# Reshaping a nanobody's interface with a RelE/ParE family toxin

The starting design is a 112-residue nanobody that rests mainly against the helices of its target, a RelE/ParE family toxin from a Sphingomonas type II toxin-antitoxin system. All structures and binding effects here are computed predictions, not laboratory measurements.

Target: MHTVIETNAYLRAAKLAGVDDDERSAIVDLIAENPEAGDIMPGCGGARKLRVAREGGGKSGGYRVVTYFAGEAFPVFLLTVFPKNVKTNLTKDEQNTFAGACKRLTDGLGGR

Starting design: EVQLVESGGGLVQAGGSLRLSCVASGIILILDGMAWYRQPPGNERDWVATIIIGITYYADSVKGRFTVSRDNAKNTLYLQMNSLEPEDTATYYCWDENHEIWGQGTLVTVSS

In silico complex, binder last:
Amino acid sequence: MHTVIETNAYLRAAKLAGVDDDERSAIVDLIAENPEAGDIMPGCGGARKLRVAREGGGKSGGYRVVTYFAGEAFPVFLLTVFPKNVKTNLTKDEQNTFAGACKRLTDGLGGR
Amino acid sequence: EVQLVESGGGLVQAGGSLRLSCVASGIILILDGMAWYRQPPGNERDWVATIIIGITYYADSVKGRFTVSRDNAKNTLYLQMNSLEPEDTATYYCWDENHEIWGQGTLVTVSS
């Protein structure tokens, strides 16, 4: 089981997306047990996008959780979360934003 | 020192447009969730819009009229305000989710 960090930006995104406390706990548990869950986002510096379904018929849709796992020496960071249909494609600027965020997280931890 | 400085406010007639800027110094906007809030005269601050790593969210009262964006090369957050109404009159603040800091505010006055 790996350490998972919910960033302040992630917590705000979760509130805006309607992720409740039970869902937050389930997402943390899932990622703590499998830090490499999801698919690598091309051009995003190693960030991954994980699809998280909701139990209860599927009409509420699911979430996309964006994570970053730099390696076993680091915690897994939850960067953001959004409802299934909010974002389908990333622009180059958005890809670069994720890459920069991932680099800053690794550098910040390594610099200490 | 981490600071946010808003600009671009002013007097505009109803139906007009303004673009607000929030320039960050000492921080990297790439890593931060950023938001715009507004405080009408004599009232509390109300949430307007949030951007979290390329994903945008808006209060119902401004959807379709306001657009938040960021330019990471300039460390600048923008709020494009179109179809302004007198009820949009307020001091507008930017907010950094990660550092939990406010800017000084920029006054927008919309006359009928």
């Amino acid at each position: 089981m790996h350490t998972v960090i919910e960033t302040n930006a992630y917590l705000r995104a979760a509130k805006l997306a309607g992720v409740d406390d039970d869902e937050r706990s389930a997402i943390v548990d899932l990622i703590a047990e499998n830090p490499e869950a999801g698919d690598i986002m091309p051009g995003c510096g190693g960030a991954r996008k994980l699809r998280v379904a909701r139990e209860g018929g599927g009409k509420s849709g699911g979430y996309r959780v964006v994570t970053y796992f730099a390696g076993e020496a680091f915690p897994v960071f939850l960067l953001t979360v959004f409802p299934k249909n909010v974002k389908t494609n990333l622009t180059k600027d958005e890809q670069n934003t994720f890459a920069g965020a991932c680099k800053r997280l690794t550098d910040g931890l390594g610099g200490r | 020192e981490v600071q946010l400085v808003e600009s671009g406010g002013g007097l505009v007639q109803a139906g007009g447009s303004l673009r607000l800027s929030c320039v960050a110094s000492g921080i990297i906007l790439i890593l931060d969730g950023m938001a715009w809030y507004r405080q009408p005269p004599g009232n509390e601050r109300d949430w307007v819009a949030t951007i979290i790593i390329g994903i945008t969210y808006y209060a119902d009262s401004v959807k379709g009229r306001f657009t938040v964006s960021r330019d990471n090369a300039k460390n600048t957050l923008y709020l494009q305000m179109n179809s302004l109404e007198p009820e949009d009159t307020a001091t507008y603040y930017c907010w950094d989710e990660n550092h939990e800091i406010w800017g000084q505010g920029t006054l927008v006055t919309v006359s009928s």

Numbering runs sequentially along each chain, and residues belong to the binder unless assigned to the target. In CDR1, the first binding loop, I30 and L31 lie along the target helix carrying T97 and R104. CDR2 supplies the hydrophobic I52, I53, I55 and Y57, while E97 in CDR3 forms a salt bridge with target R12.

## 1. I30T+T50I+I52F

I30 contacts target T97 and G100, T50 meets target L16, and I52 lies against target R12 and A13. Predicted binding deteriorates after these substitutions. The variant cannot be placed reliably; phenylalanine may crowd the helix, though any of the changes could be responsible.

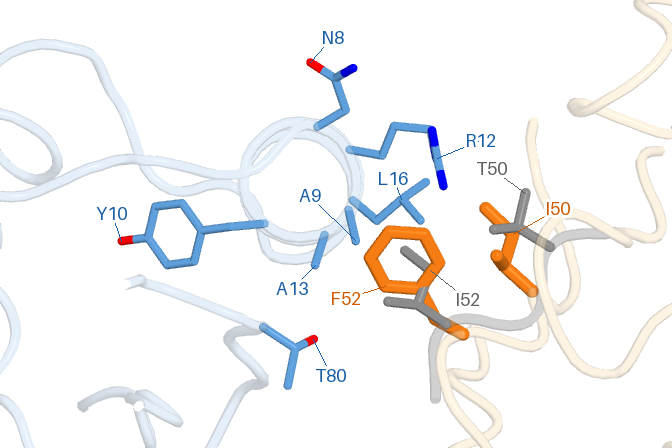
I52F and T50I near target R12, A13 and L16, with old side chains gray, new ones orange and target residues blue. Each close-up shows one of several predicted models, with close polar atoms joined by dashes; the text counts only contacts that most of the models share.

## 2. I28R+Y57E+N98I

Y57 covers target L16 and hydrogen-bonds to the target V81 backbone. I28 grazes target R104, and N98 grazes target N8 and A9. Binding-wise, the variant is predicted to be impaired. Its contacts are uncertain, but charged glutamate is probably a poor partner for leucine.

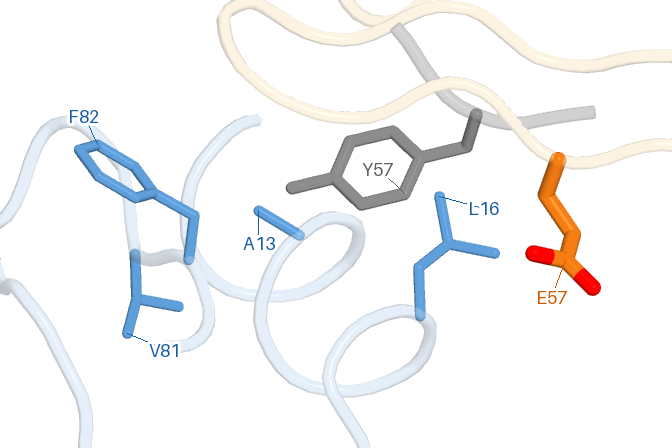
Y57E near target L16 and V81.

## 3. I28E+Y57M

This step again replaces I28, near target R104, and Y57, on target L16. According to the prediction, the binder becomes worse at holding the target. No dependable arrangement emerges. Methionine is hydrophobic, but losing tyrosine's ring and hydroxyl may matter.

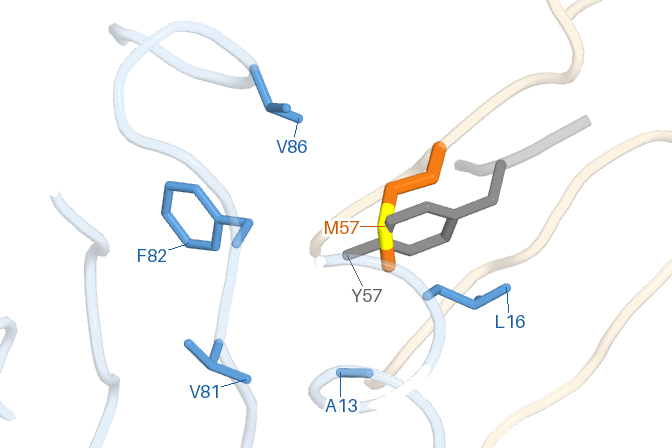
Y57M near target L16, V81 and F82.

## 4. L31I+Y57F+E97D

L31 touches target A101 and R104, Y57 bonds to target V81, and E97 pairs with target R12. Relative to the best design so far, the modelled interaction is weaker. Its geometry is unclear, though even these conservative changes remove a hydroxyl and shorten an acid, possibly disrupting polar contacts.

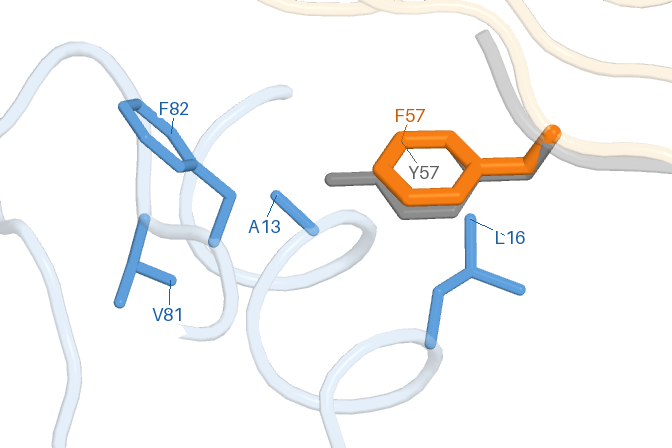
Y57F overlaid on the earlier pose, near target L16 and V81.

## 5. L31Q+I52H+G54R

L31 and I52 rest on target helices, while G54 brushes target K87 and E94. The combination is a predicted loss for binding, so the starting design stays. Placement is unreliable; polar replacements may spoil the hydrophobic packing.

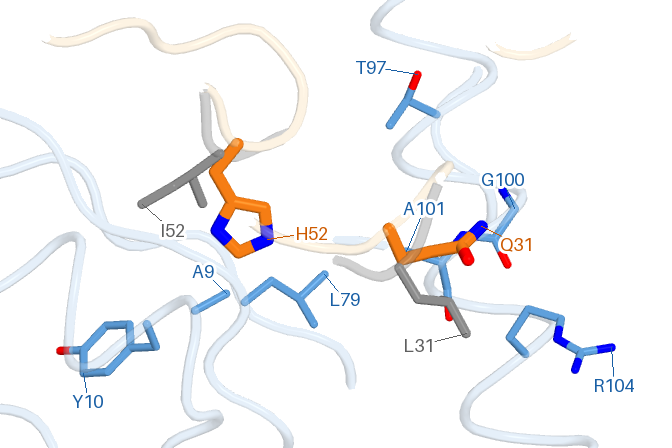
I52H and L31Q overlaid on the earlier pose, near target A9, A101 and R104.

## 6. L29I+G54V+E100Q

L29 and E100 have no steady partners, and G54 offers nearby target E94 no side chain. Predicted binding improves, and all three substitutions are carried forward.

V54 now nestles against target E94, T97 and F98, whereas I29 and Q100 still lack steady contacts. Valine plausibly fills vacant space, although this step does not isolate it. Elsewhere, I53 reaches target A9 and N98 settles on target N8, while T50 leaves target L16.

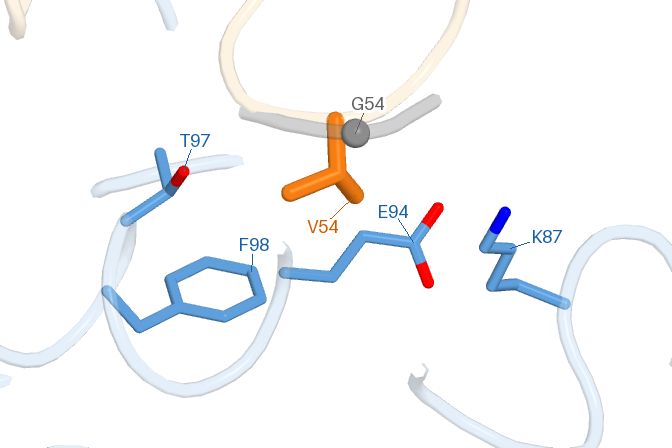
G54V near target E94, T97 and F98.

## 7. I30A+I52E

I30 now spans target T97, G100, A101 and R104, and I52 meets target A9, R12 and L16. The variant's computed binding is impaired. With no trustworthy structure, one can only infer that alanine sheds packing surface and glutamate resists burial, despite the nearby arginine.

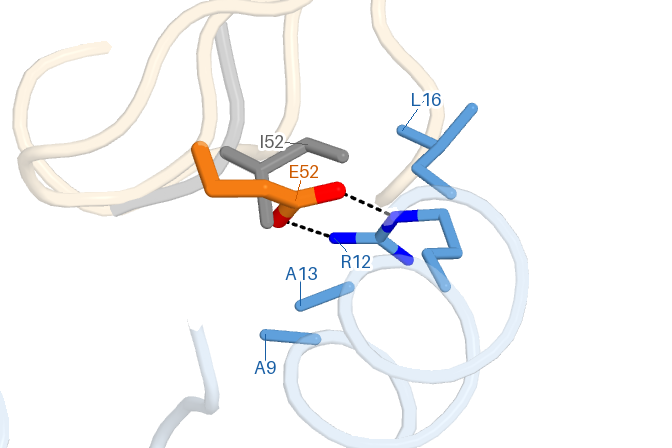
I52E near target A9, R12 and L16.

## 8. V54H+I55Y

V54 sits against target E94, T97 and F98, and I55 against target V86 and K87. The prediction makes this binder far worse at holding the target. Its position is unresolved, and the adjacent rings may be too bulky between loop and helix.

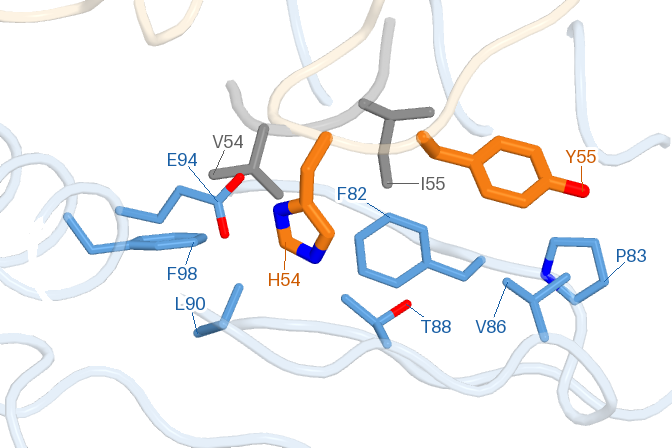
V54H and I55Y near target F82, V86, E94 and F98.

## 9. D32Y+E97Y

D32 in CDR1 only skims target A9, and E97 holds the salt bridge to target R12. Relative to the best design so far, the predicted interaction is far stronger, and both tyrosines are kept.

Y32 contacts target A9, L79 and A101, hydrogen-bonding to target T7 and the target L79 backbone. Y97 lies across target N8, A9 and R12, hydrogen-bonding to that arginine and, through its own backbone, to that asparagine. Neighbouring contacts also rearrange, with T50 regaining target L16. Rings that both pack and hydrogen-bond seem to outweigh the salt bridge, though their contributions cannot be separated.

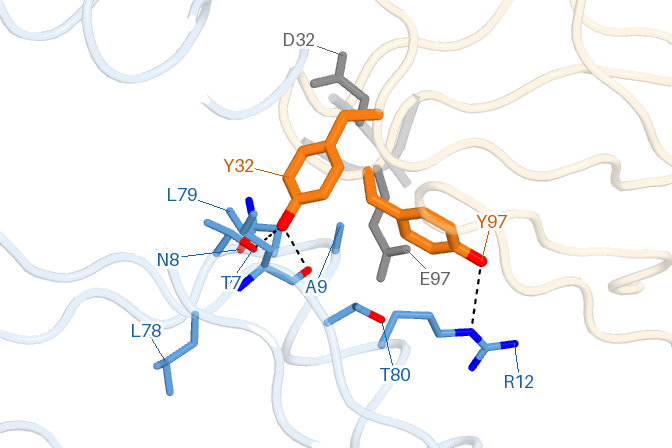
D32Y and E97Y near target T7, N8, R12 and L79, with the old binder overlaid on the new pose.

## 10. I27E+I55Q

I27 has no steady partner, while I55 touches target F82 and V86. The pair is predicted to be roughly binding-neutral and is not kept. Q55 retains both neighbours and E27 finds none, suggesting that position 55 tolerates some polarity.

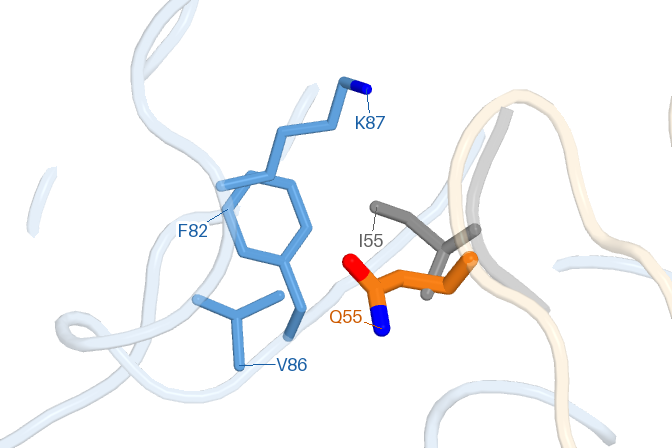
I55Q near target F82 and V86.

## 11. I29L+I52V+Q100I

I29 lightly touches target R104, as Q100 does target N8, while I52 presses on target R12 and A13. Predicted binding deteriorates sharply. New contacts cannot be assigned, but valine may be too short to preserve isoleucine's fit.

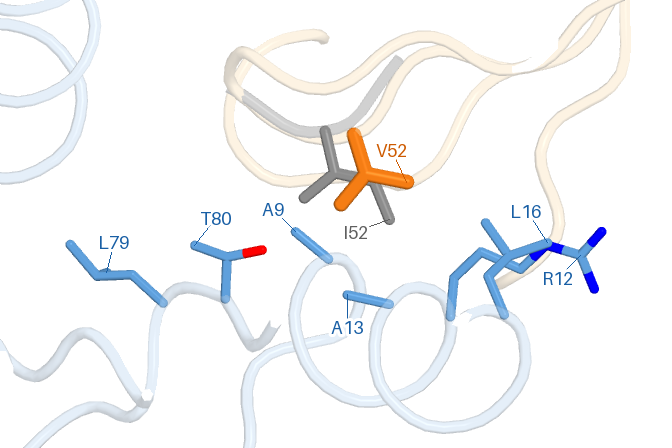
I52V near target A9, R12 and A13.

## 12. I30N+Y32V+Y97R

I30 now only grazes its target helix, while Y32 and Y97 engage the patch around target A9. In predicted binding, the variant is severely impaired. No reliable complex results; losing both rings probably costs packing, and R97 may repel target R12.

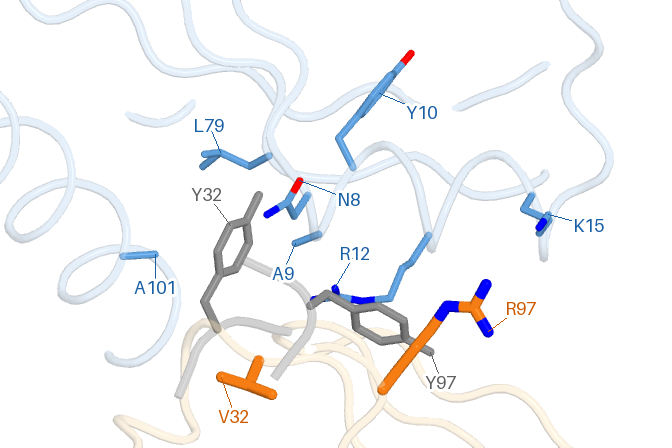
Y32V and Y97R near target A9, R12 and L79.

## 13. V54Q+Y57L

V54 contacts target K87, E94 and F98, and Y57 covers target L16. According to the prediction, the binder holds the target far less well. The pose is uncertain, but glutamine may be too long and polar, and leucine a poor substitute for a flat ring.

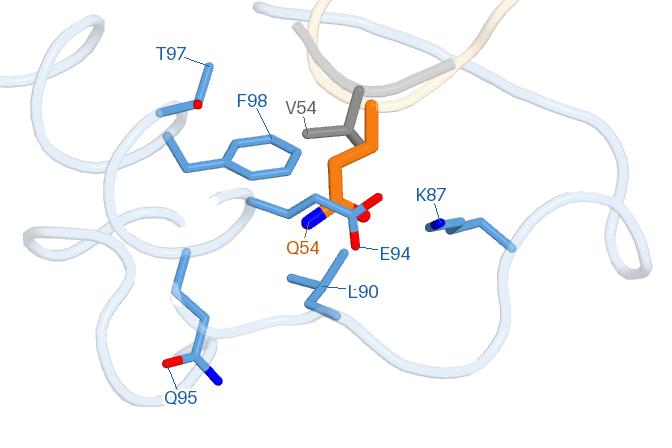
V54Q overlaid on the earlier pose, near target K87, E94 and F98.

## 14. I53F+I55V+H99Q

I53 sits among target L79, T80, T97 and F98. I55 meets target F82 and V86, and H99 has no steady contact. Compared with the best design so far, the modelled interaction is stronger, and the substitutions are adopted.

F53 keeps isoleucine's partners and adds target A101, V55 keeps its neighbours, and Q99 remains unengaged. V54 gains target L90, although Y32 loses its bond to target T7 and Y97 its packing against target N8. Phenylalanine may better fill the space between strand and helix, but it is not tested alone.

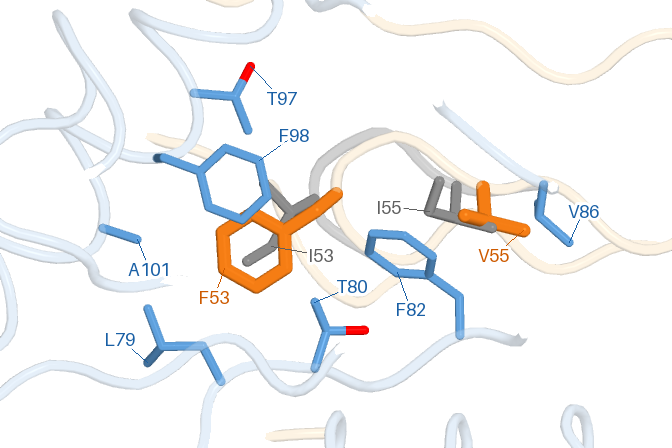
I53F and I55V near target L79, F82, V86, F98 and A101.

## 15. I27L+Y97P

I27 now rests on target R104 and bonds to it through its backbone, while Y97 bonds to target N8 and R12. The pair is a large predicted loss for binding.

The binder shifts. L27 merely brushes target R112, P97 retains only packing against target R12, and N98 loses its bonds to the target backbone. Proline lacks both a backbone amide hydrogen and a hydroxyl, which probably helps unravel this network.

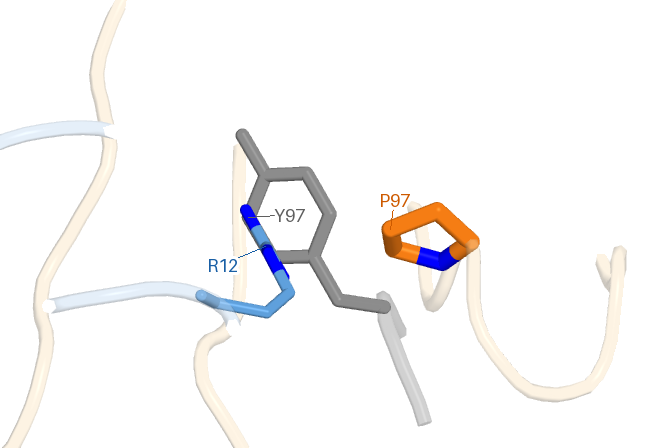
Y97P near target R12, with the old binder overlaid on the new pose.

## 16. G33M+V55M+Y97E

G33 skims target A9, V55 meets target F82 and V86, and Y97 covers target A9 and R12. Computed binding deteriorates greatly, leaving no credible placement. Glutamate presumably cannot replace the ring's packing, and the methionines may add crowding.

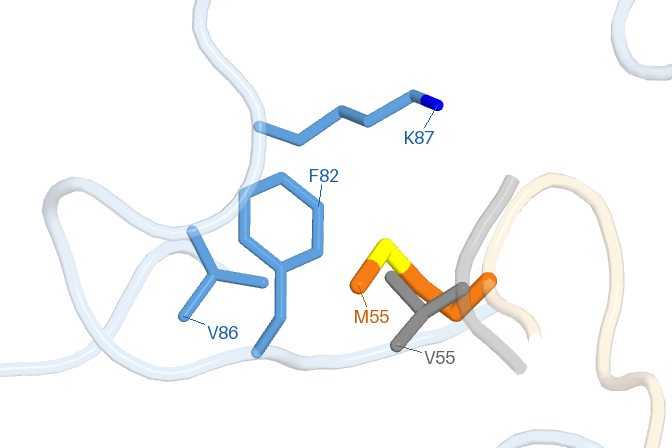
V55M near target F82, V86 and K87.

## 17. Y32D+Y97E+N98D

Y32 touches target A101, Y97 engages target R12, and N98 hydrogen-bonds to the backbone of target N8 and A9. Binding-wise, the variant is predicted to be greatly impaired. Its contacts are undetermined, but the result fits step 9: acids likely cover this patch less well than tyrosines.

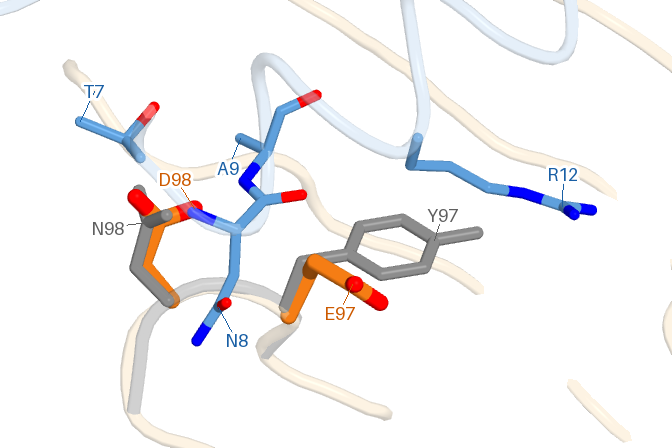
Y97E and N98D overlaid on the earlier pose, near target N8, A9 and R12.

## What the target wants from a binder

The best design comes from step 14 and carries L29I+D32Y+I53F+G54V+I55V+E97Y+H99Q+E100Q. Its interface is confidently modelled, and its predicted binding is far better than the starting design's.

Final design: EVQLVESGGGLVQAGGSLRLSCVASGIIIILYGMAWYRQPPGNERDWVATIIFVVTYYADSVKGRFTVSRDNAKNTLYLQMNSLEPEDTATYYCWDYNQQIWGQGTLVTVSS

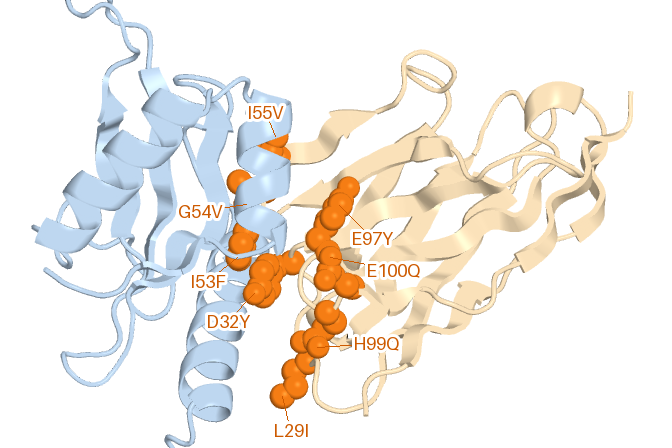
The final complex, with the target pale blue, the binder pale orange and side chains that differ from the start as orange spheres.

The predictions favor a hydrophobic CDR2 with closely matched side chains: isoleucine at 52 against target A9, R12 and A13, phenylalanine at 53 between target L79 and F98, compact valine at 54, and tyrosine at 57 over target L16. Position 55 appears more tolerant, accepting isoleucine, valine or glutamine. Around this core, they favor tyrosines at 32 and 97 and an asparagine at 98 that bonds to the target backbone. I27, I30 and framework residues R70 and N72 add contacts along the target helix from T97 to R104.

The predictions argue against resizing or charging position 52, putting large polar groups at 54, replacing these tyrosines, or placing proline at 97. Because every step combines substitutions, each single-position preference remains an inference.